# Tuning an antibody against a castor bean HMA domain

The target was an HMA domain-containing protein from Ricinus communis, possibly just one domain of it: MDKVTLHIDGMACGGCAATVQKVLSGIEGVADAQVSHQTASAEITYDASKVQPATLASAVTQAGYPAK

The starting antibody Fv, with heavy (H:) and light (L:) chains each numbered sequentially and target residues left unprefixed: VH: EVQLVESGPALVKPTQTLTLTCSFSGFSLSASGVAASWIRQPPGKALEWLALILILILIKYITYSSSLKTRLTISKDTSKSQVVLTMTNMDPVDTATYYCARGVQLNGRFFDDLDLWGRGTLVTVSS VL: QPVLTQPPSASGTPGQRVTISCSGSSSNIGLDDVSWYQQVPGTAPKLLIYGNDKRPSGVPDRFSGSKSATSASLAISGLQSEDEADYYCAADENTKKLTLVFGGGTKLTVL

Co-folded model of the target and the binder:
Amino acid sequence: MDKVTLHIDGMACGGCAATVQKVLSGIEGVADAQVSHQTASAEITYDASKVQPATLASAVTQAGYPAK
Amino acid sequence: EVQLVESGPALVKPTQTLTLTCSFSGFSLSASGVAASWIRQPPGKALEWLALILILILIKYITYSSSLKTRLTISKDTSKSQVVLTMTNMDPVDTATYYCARGVQLNGRFFDDLDLWGRGTLVTVSS
Amino acid sequence: QPVLTQPPSASGTPGQRVTISCSGSSSNIGLDDVSWYQQVPGTAPKLLIYGNDKRPSGVPDRFSGSKSATSASLAISGLQSEDEADYYCAADENTKKLTLVFGGGTKLTVL
Repeated sequence: MDKVTLHIDGMACGGCAATVQKVLSGIEGVADAQVSHQTASAEITYDASKVQPATLASAVTQAGYPAK
Repeated sequence: EVQLVESGPALVKPTQTLTLTCSFSGFSLSASGVAASWIRQPPGKALEWLALILILILIKYITYSSSLKTRLTISKDTSKSQVVLTMTNMDPVDTATYYCARGVQLNGRFFDDLDLWGRGTLVTVSS
Repeated sequence: QPVLTQPPSASGTPGQRVTISCSGSSSNIGLDDVSWYQQVPGTAPKLLIYGNDKRPSGVPDRFSGSKSATSASLAISGLQSEDEADYYCAADENTKKLTLVFGGGTKLTVL
């Protein structure tokens, strides 16, 4: 399992972070996602054969939270 | 004129596998993300959400009701503008109207608002 | 296990204001938005309220929603006979993935 940290804008509170965590945790290939609005980031454990960091960032961006 | 139409109605016997198709028309499957959900409603009873699949994201995102997930499979065929639900080992208690619905992102939330519903299709499971 | 609890029935007369409650928990309504659906008998449900208090286009402003802590409320002012329907609240169970849950539904009768 690989790990990546995404930087995520627009999370104003814990509820926004919970939404982003839900987005990431539902993607095939993601084993764990820990999202913090305080640090504007997500730490993601994933299977690189199933999903790539750019795809994870795109999903969070499509959910309304710009990520890179 | 946006529409979602479920296949059916269907009559199945106990233990058989149900396959339902949701056909969607009148909206583009391109740039904006949408989801399809399946919901059922036994006669005179509450709505029960079954499954969700994202249609327009480059990633595979699928979720199931926790109580039914071992019996459910949802898939999409974008070339036919269809979403398919398969439910195994049908039982008379599964008799219900089955709806497909479009999930959209409203208010920055992830596809949990079902803004368009099909007319529903009756599935009867009897011996 | 019912995650969202609604009264099974409610009633009012034309012109009155009625409210329908939806009780959840800190893990669903306490962390996430509530949606409401209207189902006129014999028809499919329709989205009535999203984001706790927002109306889709075409929904009259006499329908309003609110949320407090772990509960949500739908209010219908100026009650009309066509408002007779079943009403469902919905929220995310807020597990690792998006998993929707509906309340048990409230049958509103207009007397």

Every structure and outcome here was computed, and none was measured in an assay.

## Round 1: H:Ile57Asp

The predicted effect of H:Ile57Asp on target engagement was negligible, so the starting design remained the parent. In CDR-H2, the isoleucine had rested against Gln62 on a target helix. The aspartate held no lasting contact, while H:Ile62 gained a backbone hydrogen bond with Gly26. Either the old packing mattered little or the new bond offset its loss.

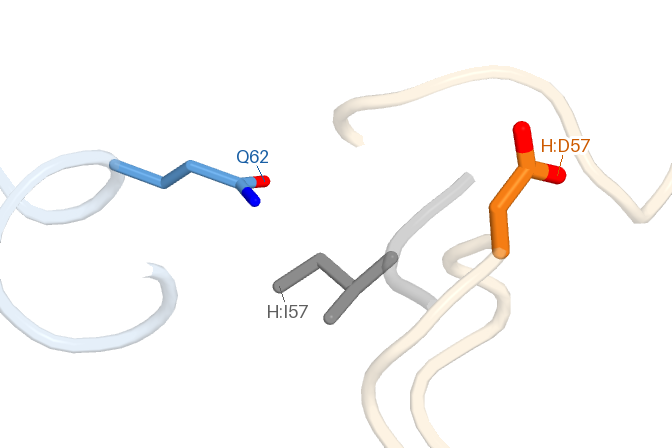
H:Ile57Asp beside Gln62, with the old side chain in gray, the new one in orange and target residues in blue. These views use one predicted model apiece and draw its polar contacts as dashes; the text follows the consensus of the predictions, so the two can differ.

## Round 2: L:Lys96Trp

Engineered into the parent, L:Lys96Trp preserved predicted binding and was not kept. This CDR-L3 lysine had only grazed Gln21, Lys22, Ser25 and Asp32. Tryptophan brushed the same residues except Asp32, and H:Phe110 picked up packing on Ala63. A large ring helps when it has a surface to bury itself against, and it apparently found none here.

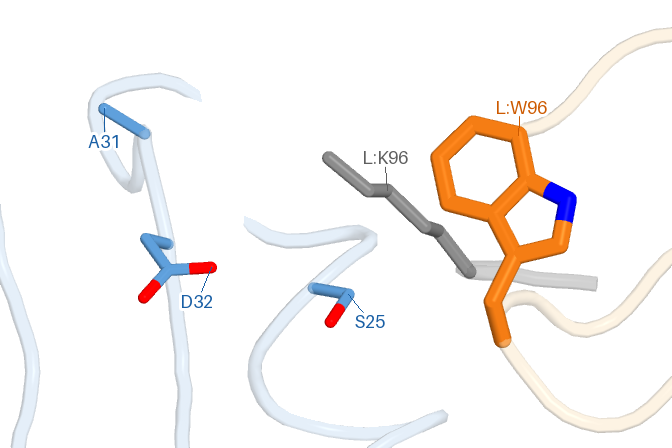
L:Lys96Trp with the target's Ser25, Ala31 and Asp32.

## Round 3: L:Lys96Arg

Set against the parent, L:Lys96Arg was computed to be about equivalent, and lysine stayed. Arginine retained both the positive charge and the same glancing contacts, without forming a salt bridge to Asp32. Together with the tryptophan result, this suggested a tolerant position at the rim of the interface.

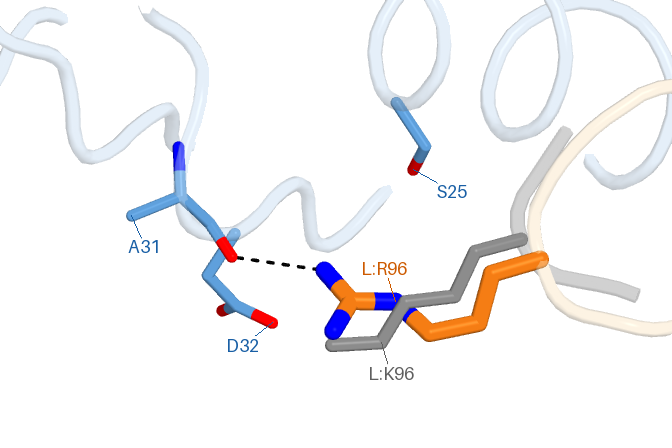
L:Lys96Arg near Ser25, Ala31 and Asp32 of the target.

## Round 4: H:Phe110Arg

The calculation for H:Phe110Arg gave tighter binding, and this variant became the parent. The CDR-H3 phenylalanine had packed on Val23, whereas arginine sat close to Lys22, a pairing of like charges that would normally be unfavorable.

Other contacts shifted too. H:Leu56 now packed on Gln62 and H:Phe111 on Ala63, while H:Lys60 lost its backbone hydrogen bond and salt bridge to Glu28, and L:Lys97 left Ser25. The arginine's own contacts did not explain the gain, which may have come from the altered fit.

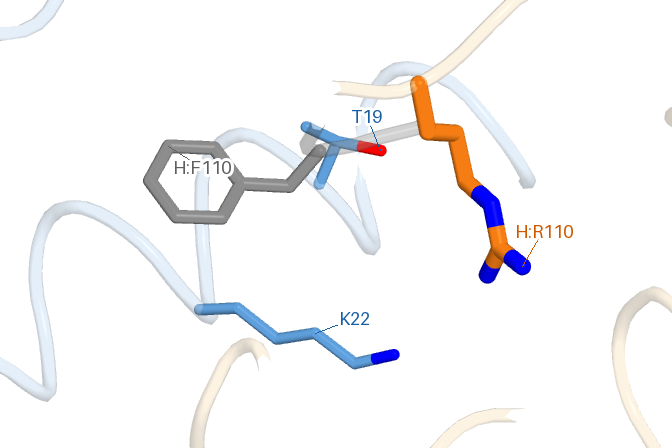
H:Phe110Arg near Thr19 and Lys22, with the old binder laid onto the new pose.

## Round 5: L:Leu98Phe

With L:Leu98Phe built in, the target was predicted to find the antibody a far tighter partner, and the replacement was carried forward. Leucine at this CDR-L3 position had packed on Lys22, and phenylalanine reached Val23 as well. Lysine has a long hydrocarbon stem beneath its charged tip, so these neighbors on the helix offer a shared nonpolar patch. The broader ring probably covered it more completely.

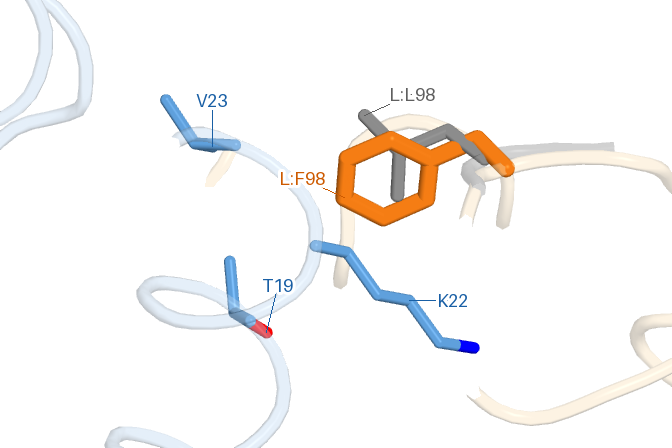
L:Leu98Phe with the target's Thr19, Lys22 and Val23.

## Round 6: H:Ile59Val

Modelled target engagement improved with H:Ile59Val, which joined the parent. The CDR-H2 isoleucine had been lying against Thr55, Ser58 and Ala59. Valine, one carbon smaller, kept Ala59 and otherwise packed on Ile27, in a target loop. Next door, H:Lys60 regained its backbone hydrogen bond to Glu28 and packed against that residue. The shorter side chain plausibly let this stretch of CDR-H2 settle closer to the loop.

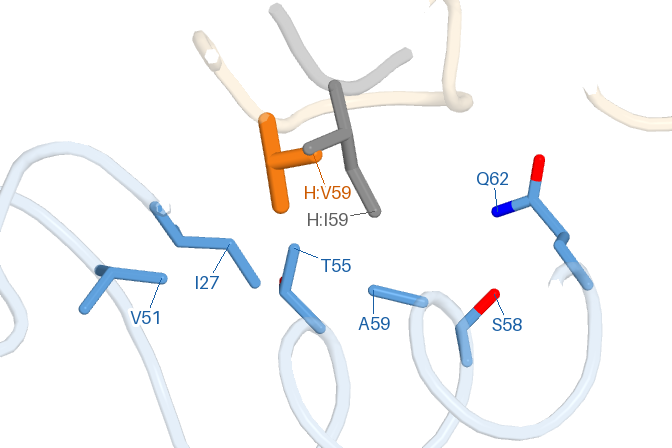
H:Ile59Val among Ile27, Val51, Thr55, Ser58, Ala59 and Gln62.

## Round 7: L:Lys97Gly

Introduced into the parent, L:Lys97Gly loosened predicted binding severely and was discarded. In the current parent, this CDR-L3 lysine lay across Ser25 and Gly26 at the end of a helix. Glycine, with no side chain to cover them, merely skimmed Lys22, and H:Lys60 lost its hydrogen bond and packing with Glu28. The missing side chain and a more flexible loop could both have contributed.

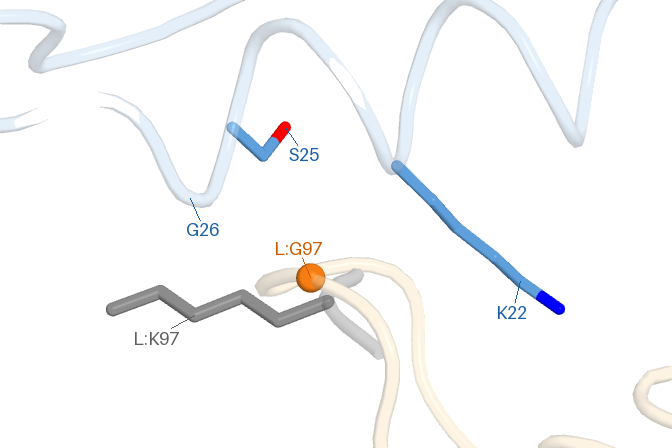
L:Lys97Gly beside the target's Lys22, Ser25 and Gly26.

## Round 8: H:Ile57Val

H:Ile57Val and the parent came out roughly level in the prediction, so isoleucine remained. By now the isoleucine both packed on Gln62 and hydrogen-bonded to it through its own backbone, and valine did the same. Since aspartate had also been tolerated earlier, side-chain identity seemed to matter little here.

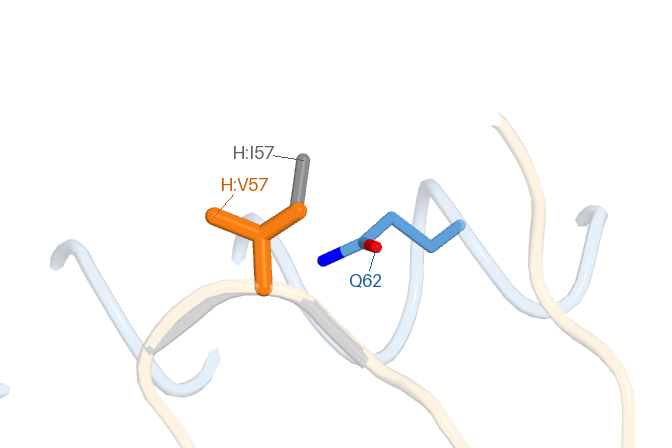
H:Ile57Val next to Gln62 of the target.

## Round 9: H:Tyr61Phe

Computed binding for H:Tyr61Phe was far weaker, and the tyrosine was retained. This CDR-H2 residue had hydrogen-bonded to the backbone of Lys22 while packing on Lys22, Val23, Gly26 and Ile27. Phenylalanine, which lacks only the hydroxyl, kept just the Gly26 contact. H:Val59 also came off Ala59, and H:Lys60 lost its hold on Glu28. The hydroxyl likely pinned the ring in place and thereby steadied its neighbors.

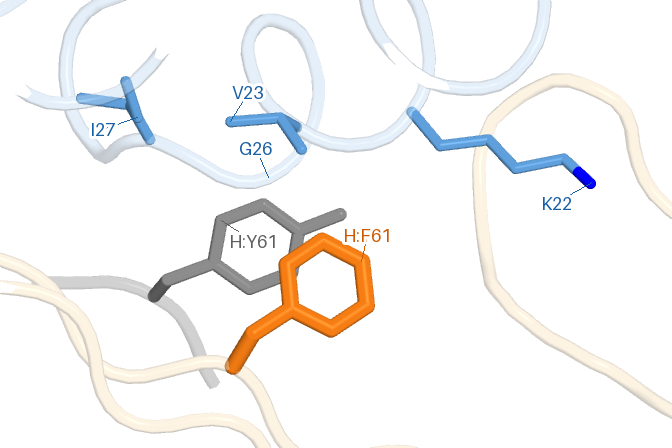
H:Tyr61Phe with the target's Lys22, Val23, Gly26 and Ile27.

## Round 10: L:Phe98Asp

Given L:Phe98Asp, the antibody was expected to be a much looser partner for the target, and the parent stood. The ring that had covered Lys22 and Val23 was gone, and the complex could not be modelled reliably. A carboxylate near a lysine may look attractive, but aspartate is short, costly to strip of water and probably a poor match for that nonpolar patch.

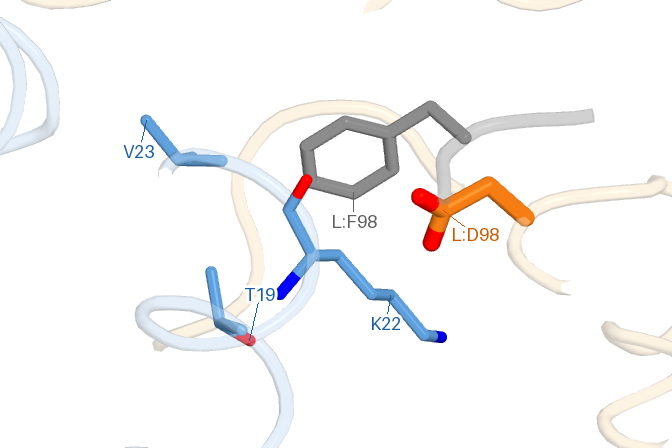
L:Phe98Asp shown with Thr19, Lys22 and Val23.

## Round 11: L:Phe98Asn

Predicted engagement fell sharply with L:Phe98Asn, which was dropped. Asparagine is about the size of aspartate but neutral, and it too left the binding geometry uncertain. Negative charge alone therefore could not account for the previous result. Losing hydrophobic cover over Lys22 and Val23 was the likelier common cause.

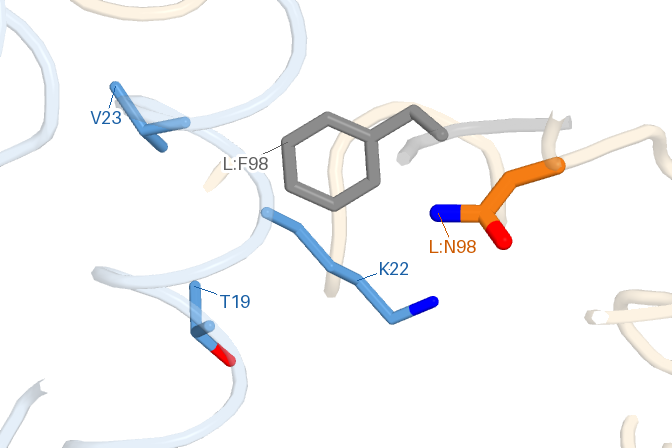
L:Phe98Asn near Thr19, Lys22 and Val23, with the variant laid onto the parent's pose.

## Round 12: H:Lys60His

Placed in the parent, H:Lys60His weakened modelled binding and was not adopted. The CDR-H2 lysine had packed on Glu28 and shared a backbone hydrogen bond with it. Histidine made only faint contact with Gly26, Ile27 and Glu28, although H:Gly33 gained a backbone bond with Gln62. A side chain can influence a backbone interaction, and the stiffer ring may have fitted less well alongside Glu28 than the flexible lysine.

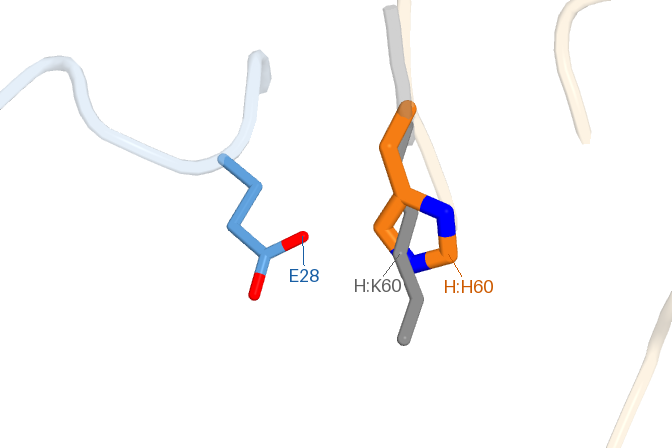
H:Lys60His beside the target's Glu28.

## Round 13: L:Thr95Ile

Compared with the parent, L:Thr95Ile was predicted to bind about equally well, and threonine stayed. This CDR-L3 residue had sat at the fringe of Lys22, whereas isoleucine hydrogen-bonded to it through the binder's backbone. The bond brought no clear benefit, perhaps because Lys22 already had several partners.

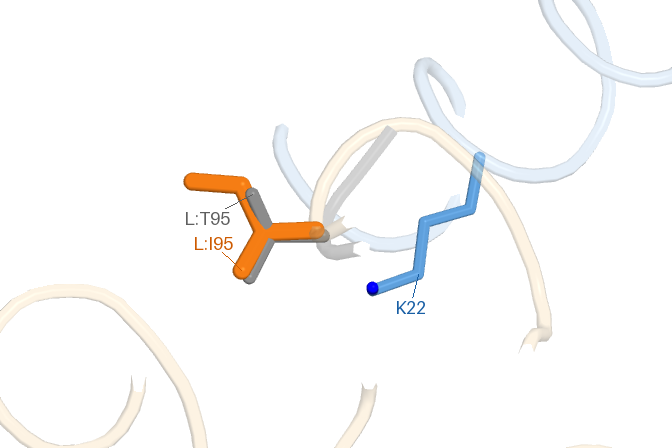
L:Thr95Ile near the target's Lys22.

## Round 14: L:Asp92Glu

For L:Asp92Glu, the computation returned much weaker binding, leaving the parent unchanged. Both acids formed a salt bridge from CDR-L3 to Lys22. With glutamate, however, H:Tyr61 stopped packing on Lys22, and H:Lys60 lost its hydrogen bond and packing with Glu28. New contacts from H:Ser32 and H:Gly33 to Gln62, and from H:Gln105 to the Ala63 backbone, did not compensate. Accommodating the extra methylene seemingly preserved the charge pair at the expense of the surrounding fit.

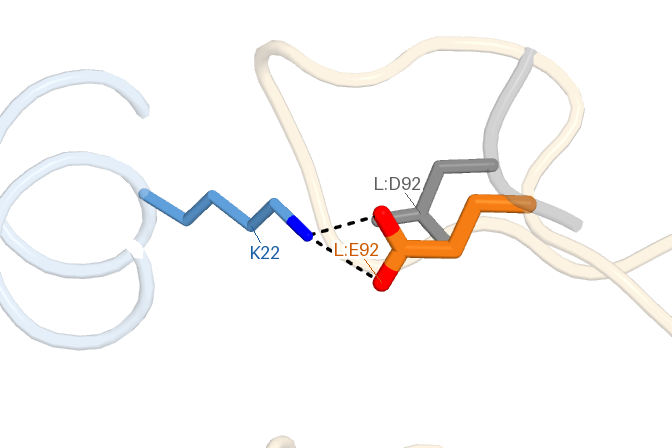
L:Asp92Glu with Lys22 of the target.

## Round 15: L:Lys97Arg

With L:Lys97Arg in place, the target was predicted to meet a looser partner, so lysine was kept. Arginine still packed on Gly26 but no longer on Ser25. H:Val59 left Ala59 and H:Lys60 lost its Glu28 contacts, while the H:Gly33 bond to Gln62 appeared again. Charge was evidently insufficient. Lysine's slim chain seemed to suit this surface best, with bulkier arginine a partial substitute and glycine a much poorer one.

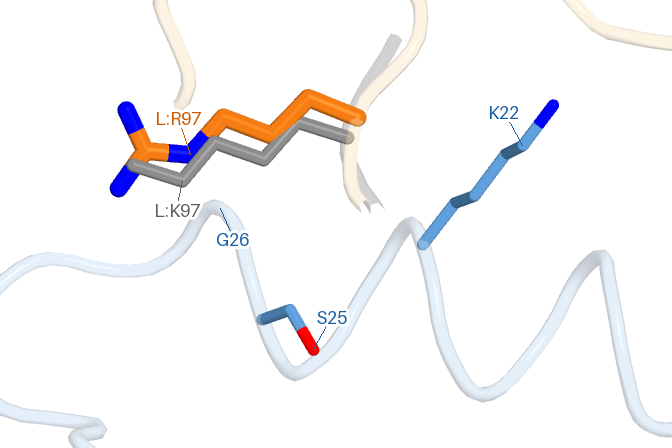
L:Lys97Arg alongside Lys22, Ser25 and Gly26.

## Round 16: L:Phe98Glu

L:Phe98Glu greatly reduced predicted engagement and was set aside. Glutamate reaches farther than aspartate, yet once more no dependable bound arrangement emerged to replace the packing on Lys22 and Val23. The series of phenylalanine first, leucine next and polar residues last pointed to a need for nonpolar surface.

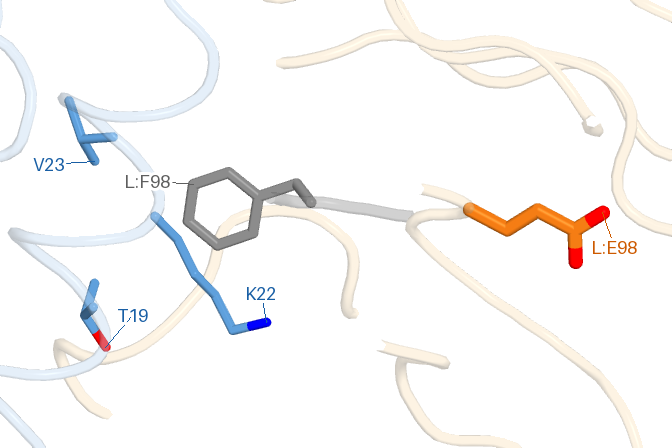
L:Phe98Glu near Thr19, Lys22 and Val23, with the variant superimposed on the parent's pose.

## Round 17: H:Val59Leu

Engineered into the parent, H:Val59Leu loosened computed binding substantially, and valine remained. Leucine kept Ala59 but traded Ile27 for Thr55, much like the earlier isoleucine. H:Lys60 again lost its bond and packing with Glu28 as H:Gly33 bonded to Gln62. Both larger residues fared worse than valine, suggesting that there was limited room for a hydrophobic side chain here.

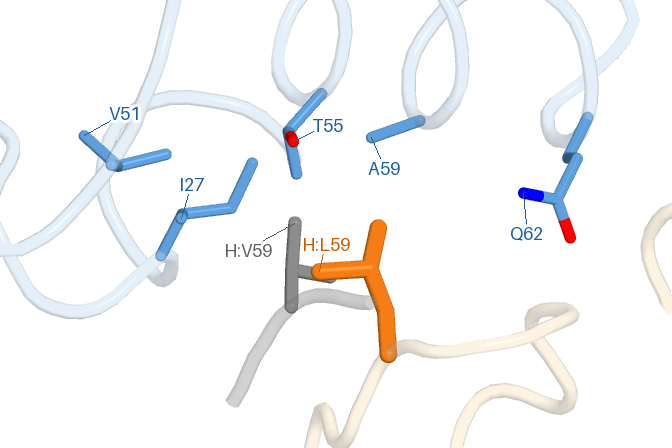
H:Val59Leu among Ile27, Val51, Thr55, Ala59 and Gln62.

## Round 18: H:Arg110Ile

Against the parent, H:Arg110Ile was far worse in the prediction and was not retained. Isoleucine removed the like-charge pairing with Lys22 but found no stable contact of its own. Hydrogen bonds appeared from H:Gly33 to Gln62, H:Gln105 to Ala63 and H:Gly108 to Tyr65, without rescuing the variant. Arginine had now outperformed both hydrophobic alternatives, for reasons the contacts did not reveal.

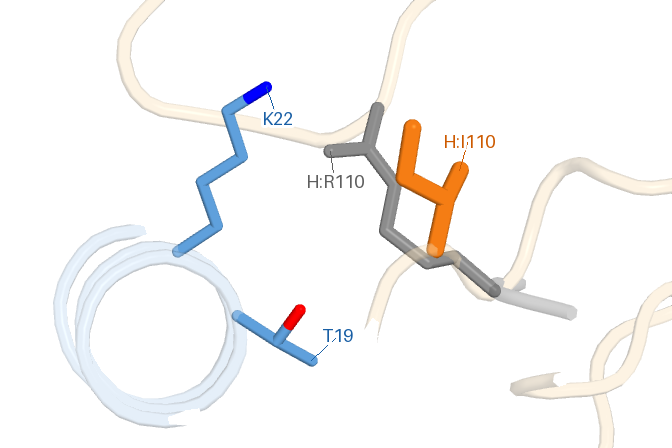
H:Arg110Ile with the target's Thr19 and Lys22.

## The final design

The best design came from round 6 and carried H:Ile59Val + H:Phe110Arg + L:Leu98Phe. It was predicted to bind far better than the starting antibody, with a confidently modelled interface.

Its sequence: VH: EVQLVESGPALVKPTQTLTLTCSFSGFSLSASGVAASWIRQPPGKALEWLALILILILVKYITYSSSLKTRLTISKDTSKSQVVLTMTNMDPVDTATYYCARGVQLNGRRFDDLDLWGRGTLVTVSS VL: QPVLTQPPSASGTPGQRVTISCSGSSSNIGLDDVSWYQQVPGTAPKLLIYGNDKRPSGVPDRFSGSKSATSASLAISGLQSEDEADYYCAADENTKKFTLVFGGGTKLTVL

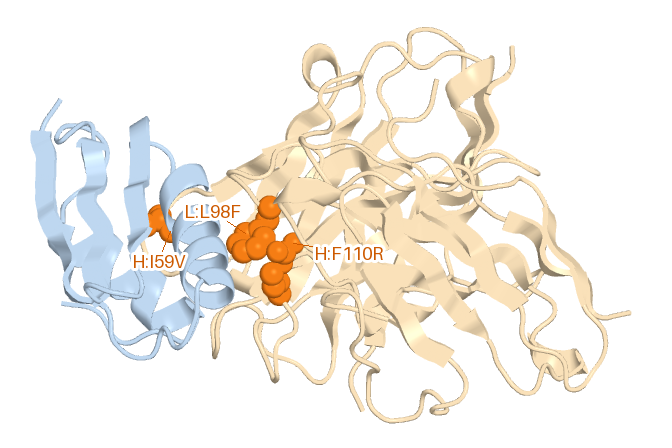
The whole final complex, with the target in pale blue, the binder in pale orange and the side chains that differ from the start as orange spheres.

## What this target wants from a binder

The predictions favored a close fit around the target's stretch from Lys22 to Glu28. Lys22 took salt bridges from L:Asp32 and L:Asp92, with the shorter acid strongly preferred at L:92. Lys22 and Val23 called for a large nonpolar side chain at L:98, best supplied by phenylalanine, and H:61 needed tyrosine's hydroxyl as well as its ring.

Small, hydrophobic H:Val59 suited the space between Ile27 and Ala59. Lysine was favored both at L:97, over Ser25 and Gly26, and at H:60, whose backbone bonded to Glu28. That bond vanished in many weaker variants, although round 4 improved without it. H:Leu56, H:Ile57 and H:Phe111 extended the interface to Gln62 and Ala63, and arginine was preferred at H:110 despite the nearby positive charge. H:57, L:95 and L:96 tolerated the replacements tried but gained nothing from them.

The models argued against polar residues at L:98, extra bulk at H:59, hydrophobic replacements for H:Arg110 and seemingly conservative swaps at H:61, L:92 and L:97. New hydrogen bonds around Gln62 and Ala63 did not make up for a disturbed fit between Lys22 and Glu28.